The target is a bacterial Tlde1 domain-containing protein.

Target sequence: MAWEYDQSSGVIRLNGAYMGQGYAGTGGGRDNPDMEDREDVGPILRGTYDIGTSYRHSSLGPAVMNLDPVGHNAHGRTLFRIHGNNARDDASEGCIVLPPNVRRLIAGSADRRLEVVR

Starting nanobody, numbered sequentially along the chain: QVQLQESGGGLVQAGGSLRLSCAASGNILSIFFSGWYRQAPGKEREFVASIFDDGTILYADSVKGRFTISRDNAKNTVYLQMNSLKPEDTAVYYCAVVLRTSALGGKLVLYWGQGTQVTVSS

All structures and outcomes here are model predictions, so experiments might show different effects on binding.

## Round 1: T56 and L108

The double mutation T56→H and L108→H was strongly disfavored by the calculation. In the starting nanobody, T56 in CDR2 hydrogen-bonded to the target's R104, while L108 in CDR3 rested against the target's L105 and S109. With the histidines in place, the model could not position the binder reliably, so there were no new contacts to interpret. Either change or both could have been responsible, and the starting design remained the parent sequence.

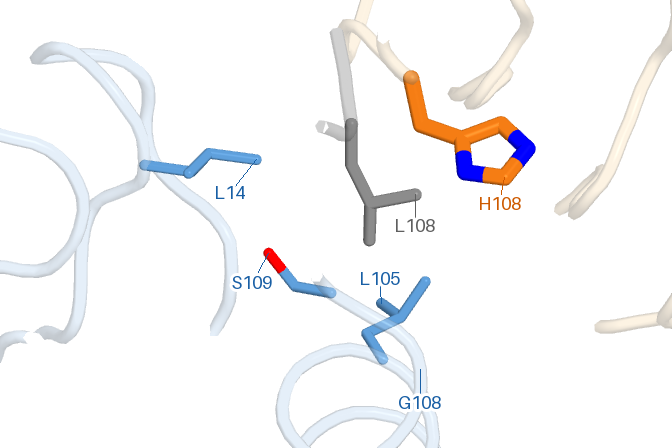
L108→H laid onto the parent's pose near target L14, L105, G108 and S109, with the old side chain in gray, the new one in orange and the target's residues in blue. These views use one predicted model apiece and draw its polar contacts as dashes; a bond that most other predictions lack is treated as absent in the text.

## Round 2: L104

L104→T, in the binder's CDR3, made essentially no difference to the calculation. Neither leucine nor threonine kept up a contact with the target, which probably explains the tolerance for a smaller, more polar residue. Elsewhere, framework W112 lost its hydrogen bond to the backbone of target Y18 at no evident cost. The mutation was not kept.

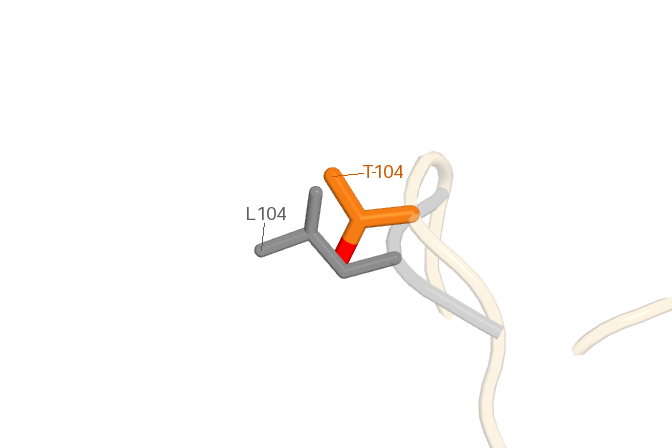
L104→T in the binder, with no target residue close enough to be drawn.

## Round 3: L99

The calculation favored L99→A, and this variant became the parent sequence. The CDR3 residue had no steady contact with the target as either leucine or alanine, but the whole binder shifted. In CDR1, F32 moved from target G108 to R104, and F33 moved from target L105 to M19. Framework Y37 gave up its hydrogen bond to target N101 and came to lie against A17.

The benefit therefore looked indirect. Trimming the side chain may have let CDR3 settle differently and reseat the surrounding residues.

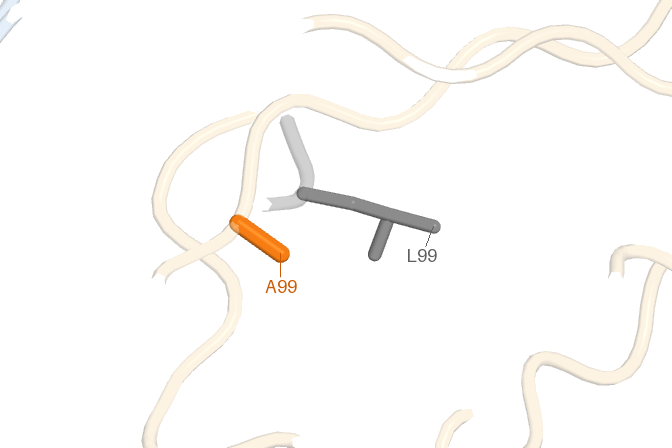
L99→A in the binder, with no target residue near enough to show.

## Round 4: L110

L110→K was heavily disfavored, and the parent sequence stayed as it was. In the shifted pose, this CDR3 leucine lay against target L14, an ordinary hydrophobic pairing on the target's strands. The lysine variant gave no trustworthy complex. A long, positively charged side chain may be hard to accommodate there, though no modelled contacts were available to confirm that.

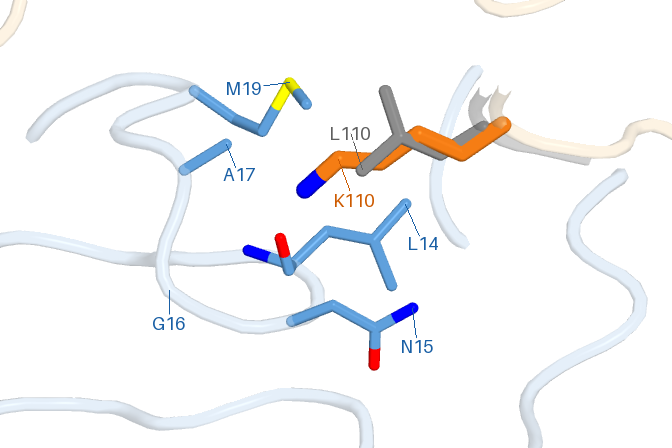
L110→K laid onto the parent's pose, beside target L14, N15, G16, A17 and M19.

## Round 5: L110

With L110→R, the calculation again came out strongly against the mutation, and leucine was retained. The model could not settle on a placement for the binder, so it was unclear what replaced the contact with target L14. Arginine and lysine share length and positive charge, which made those properties the likeliest problem.

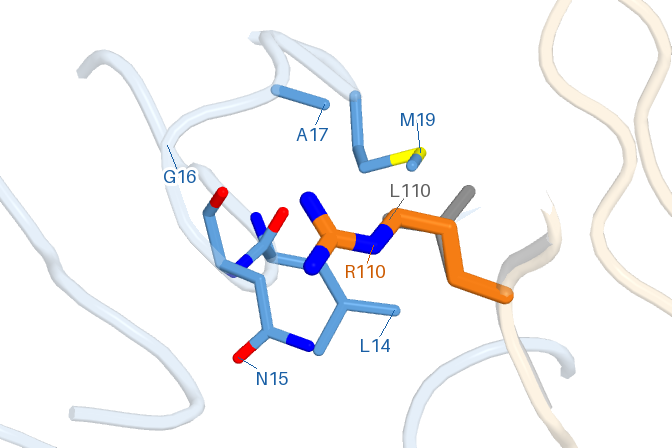
L110→R superimposed on the parent's pose, with target L14, N15, G16, A17 and M19.

## Round 6: F52

F52→Y in CDR2 was neither favored nor disfavored. The phenylalanine had leaned on target N101. Tyrosine preserved that contact, reached target L105 and formed a hydrogen bond to the backbone of target M19. The site apparently had room for a hydroxyl, but a new hydrogen bond often just replaces one made with water, which could explain the lack of gain. The parent sequence kept F52.

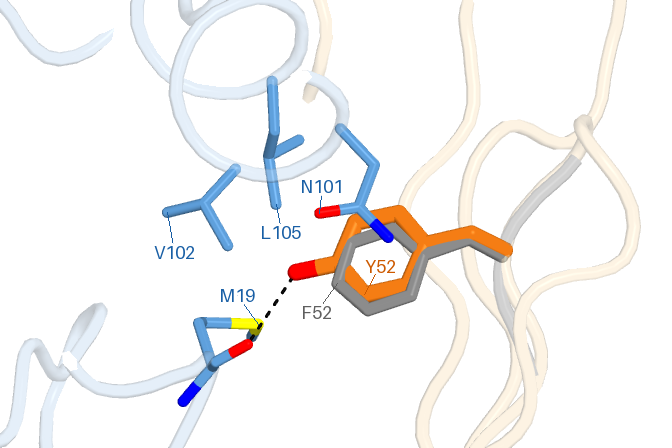
F52→Y among target M19, N101, V102 and L105.

## Round 7: L58

The calculation was indifferent to L58→S, which was not carried forward. This CDR2 leucine only grazed target Y18, so little was sacrificed when serine fell out of contact. Nearby, binder F52 picked up target V102 and L105, while binder D53 lost its salt bridge to target R104. Those changes may have offset each other.

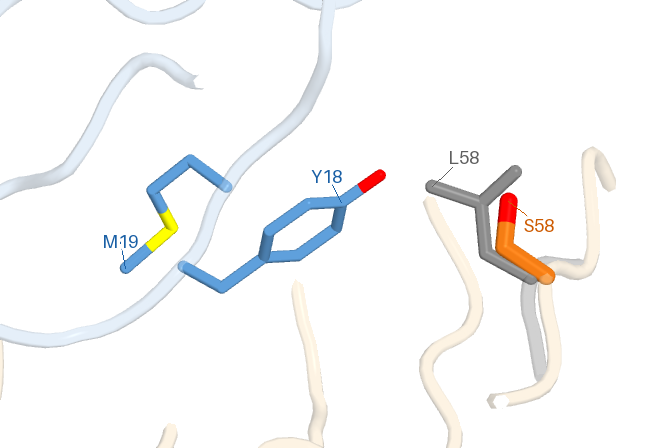
L58→S next to target Y18 and M19.

## Round 8: L108

On its own, L108→H was disfavored and was dropped. In the parent sequence, binder L108 did two jobs: its side chain nestled against target L105 and G108, and its backbone hydrogen-bonded to the backbone of target G108 and A110. Histidine kept the backbone bonding and the G108 contact but no longer reached L105. This suggested that nonpolar contact with that helix leucine mattered, and that a polar imidazole was a poor substitute.

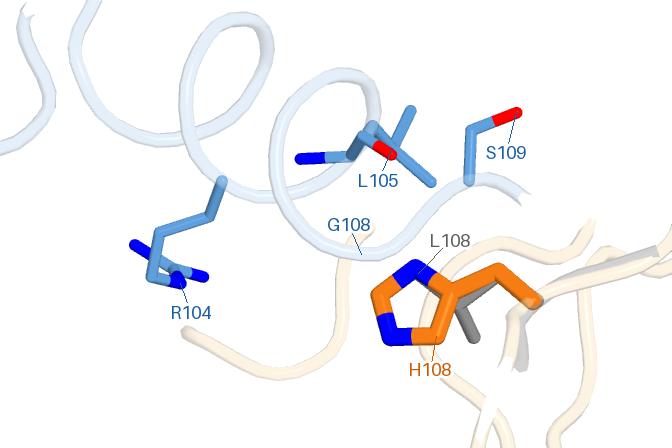
L108→H beside target R104, L105, G108 and S109.

## Round 9: L108

L108→F came out about level with the parent sequence, which went unchanged. Phenylalanine reproduced the leucine's contacts with target L105 and G108, along with the backbone hydrogen bonds to G108 and A110. An aromatic ring was thus acceptable here, so histidine's trouble probably had more to do with polarity than with shape.

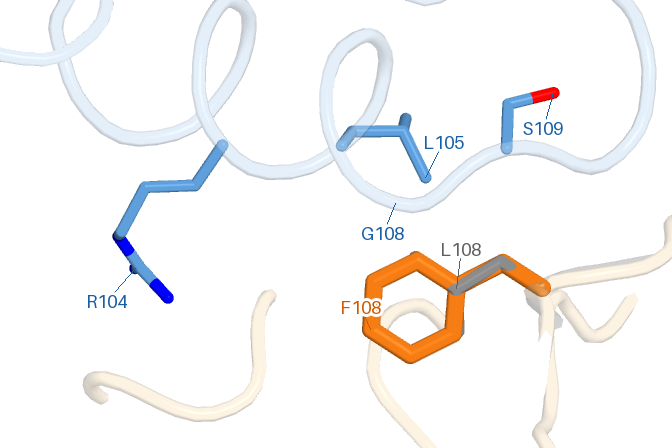
L108→F with target R104, L105, G108 and S109 drawn.

## Round 10: L108

L108→I was strongly disfavored by the calculation and was discarded. Isoleucine still touched target G108 and kept the backbone bond to A110, but it lost both the L105 contact and the backbone bond to G108. Binder F32 also came away from target R104, while F52 gained target V102.

Hydrophobicity alone was evidently not enough. Isoleucine branches at the beta carbon, right beside the main chain, where it could plausibly disturb backbone pairing and hold its bulk too far from target L105.

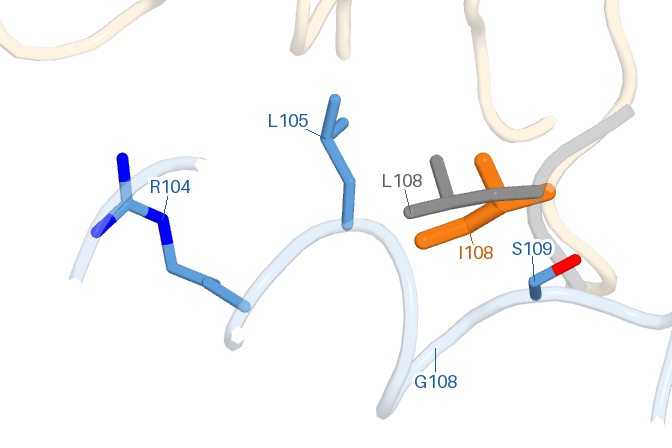
L108→I near target R104, L105, G108 and S109.

## Round 11: R100 and L110

Together, the CDR3 mutations R100→K and L110→N left the outcome about the same, and neither was kept. R100 had only brushed target G108, and lysine made no lasting contact. Asparagine at 110 stayed against target L14 and added a hydrogen bond to N15, while binder W112 gained one to the backbone of N15. Position 110 seemed able to take a compact polar residue, although the pairing could have hidden opposing effects.

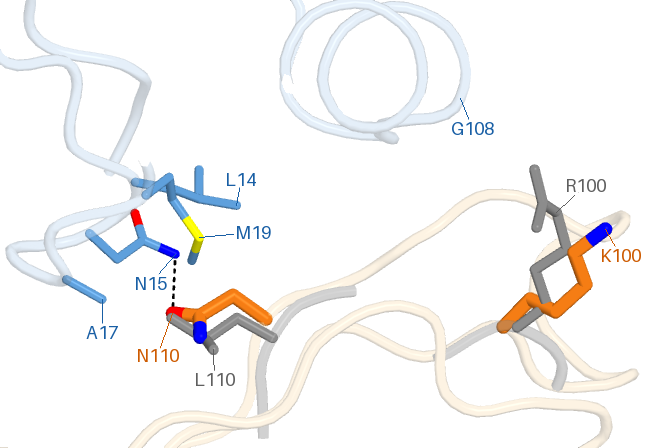
L110→N and R100→K, with target L14, N15, A17, M19 and G108.

## Round 12: F32 and A99

The calculation disfavored F32→H combined with the reversion A99→L, so the parent sequence stood. F32 had covered target R104 and L105, whereas histidine made only a glancing contact with L105. Leucine at 99 still did not engage the target, but the binder shifted again. Its F33 returned from target M19 to L105, and its Y37 left A17 and the Y18 backbone to hydrogen-bond with N101 and the M19 backbone.

That resembled the starting arrangement and fit the idea that position 99 influenced the pose. The penalty could not be divided between the reversion and the histidine.

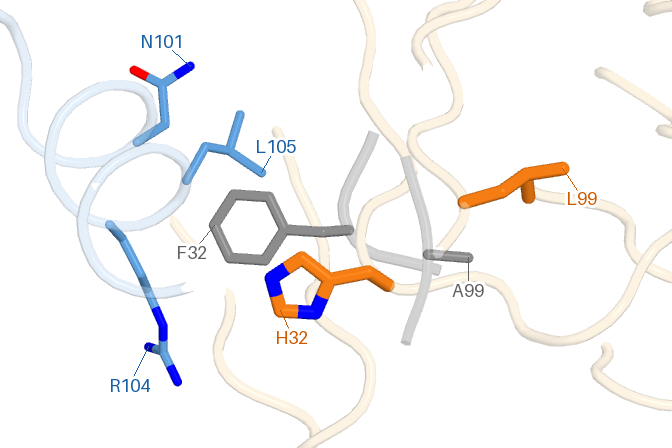
F32→H and A99→L, with target N101, R104 and L105.

## Round 13: L110

L110→D had no appreciable effect on the calculation and was not adopted. Like asparagine, aspartate maintained the contact with target L14 and hydrogen-bonded to N15, although it also brought a negative charge close to target D111. The position therefore did not reject charge as such. Aspartate and asparagine are close to leucine in size and shape, which may be why they fitted where lysine and arginine did not.

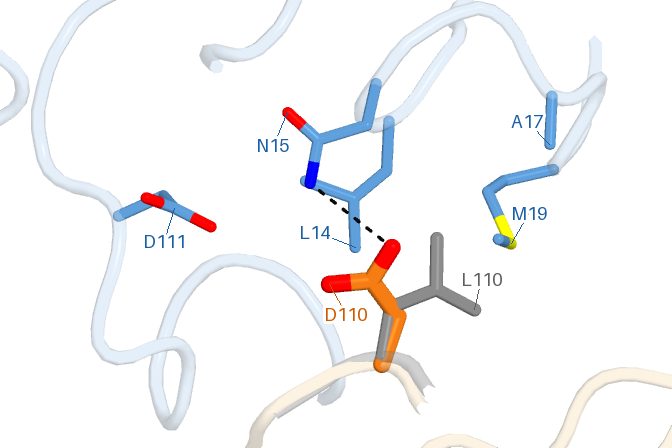
L110→D among target L14, N15, A17, M19 and D111.

## Round 14: L108 and L110

The pair L108→I and L110→F was disfavored, leaving the parent sequence in place. Isoleucine again lost target L105 and the backbone bond to G108, and binder F32 again left target R104. Phenylalanine at 110 spread across target L14 and A17, while binder F33 gained target L105 and F52 gained V102 and L105.

The setback was smaller than with L108→I alone, so the ring at 110 may have compensated in part. It was not tested with leucine at 108.

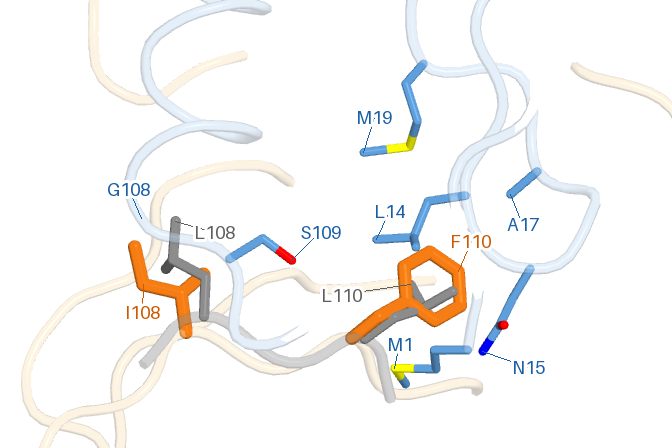
L108→I and L110→F, with target M1, L14, N15, A17, M19, G108 and S109.

## Round 15: L58 and L104

L58→K together with L104→T was favored by the calculation, and both entered the parent sequence. Lysine at 58 skimmed target Y18, as leucine had, and also lightly touched Q21. Threonine at 104 stayed clear of the target. Binder F52 extended its contacts to target V102 and L105.

These contacts did not really explain the gain, since F52 had done the same with L58→S to no benefit. L104→T had been neutral alone, but in an earlier parent, so neither mutation could be given the credit.

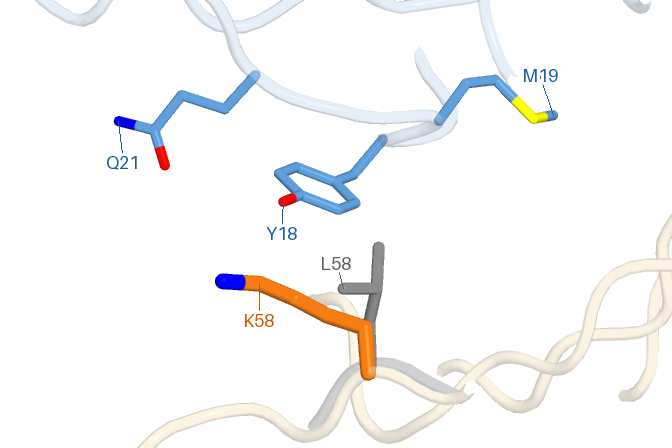
L58→K beside target Y18, M19 and Q21.

## Round 16: F52 and D53

Making F52→D and D53→W together in CDR2 was disfavored, and both were dropped. F52 had lain across target N101, V102 and L105, whereas aspartate offered only a hydrogen bond to N101. D53 had formed a salt bridge with target R104, and tryptophan merely rested against that arginine. Binder D54 also abandoned R104 and hydrogen-bonded to N101, while F33 gained target L105.

The loop thus lost its aromatic cover on the helix and its charge pairing at once. Either loss could account for the result.

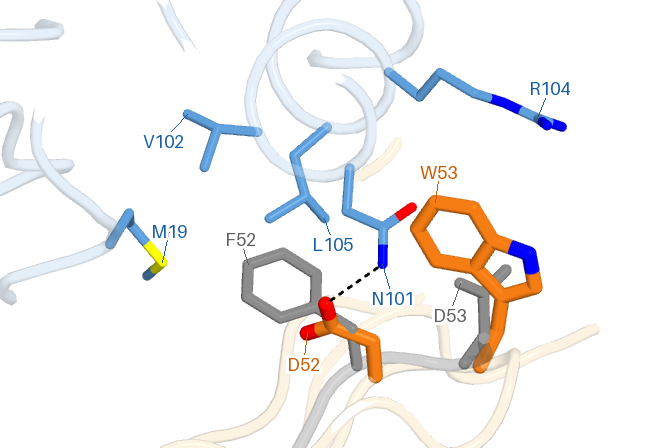
F52→D and D53→W, with target M19, N101, V102, R104 and L105.

## Round 17: F32 and K107

F32→I with K107→R was a draw in the calculation, and the parent sequence was retained. Isoleucine held on to target L105 but not R104, and neighboring binder F33 also moved onto L105. In CDR3, arginine sat against target A110 just as lysine had. Binder D54 lost its salt bridge to target R104 with no net penalty, suggesting that this particular pairing was not essential.

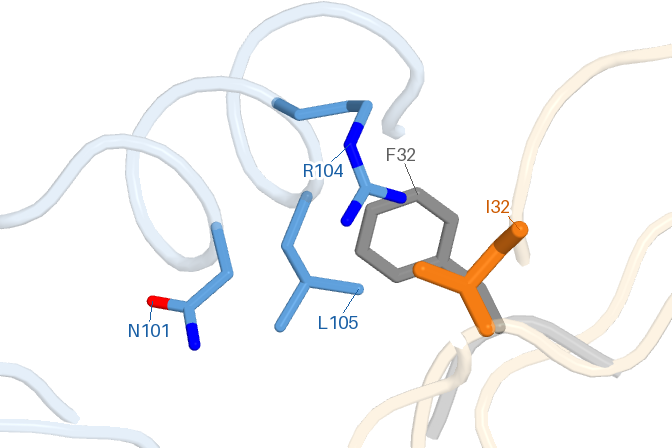
F32→I near target N101, R104 and L105.

## What this target wants

The best design was the one from round 15, carrying L58→K, L99→A and L104→T. The calculation strongly favored it over the starting nanobody, and its interface was predicted with confidence.

Final sequence: QVQLQESGGGLVQAGGSLRLSCAASGNILSIFFSGWYRQAPGKEREFVASIFDDGTIKYADSVKGRFTISRDNAKNTVYLQMNSLKPEDTAVYYCAVVARTSATGGKLVLYWGQGTQVTVSS

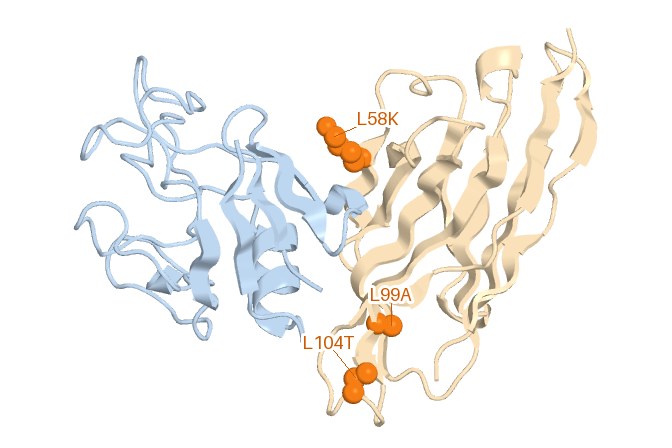
The whole final complex, with the target in pale blue, the binder in pale orange and the side chains that differ from the start as orange spheres.

The predictions favor nonpolar cover for the target's helix around L105, supplied by binder F32, F52, V98 and L108. Position 108 was especially selective, preferring leucine or phenylalanine, which reached target L105 while preserving backbone bonds to G108 and A110. Position 52 accepted phenylalanine or tyrosine. Beside this patch, binder D53 and D54 paired with target R104, and T56 hydrogen-bonded to target N101.

On the target's strands, binder F33, Y37, F47, L110 and W112 covered L14, A17, Y18 and M19. Position 110 tolerated leucine, aspartate and apparently asparagine, but the extra hydrogen bonding brought no predicted gain.

The calculations argue against histidine or isoleucine at binder 108, lysine or arginine at 110, and removing the ring at 52 together with the acid at 53. They favor alanine over leucine at 99, and K58 combined with T104. Those residues made little or no contact with the target, so the predicted improvements probably came from how the existing interface was positioned.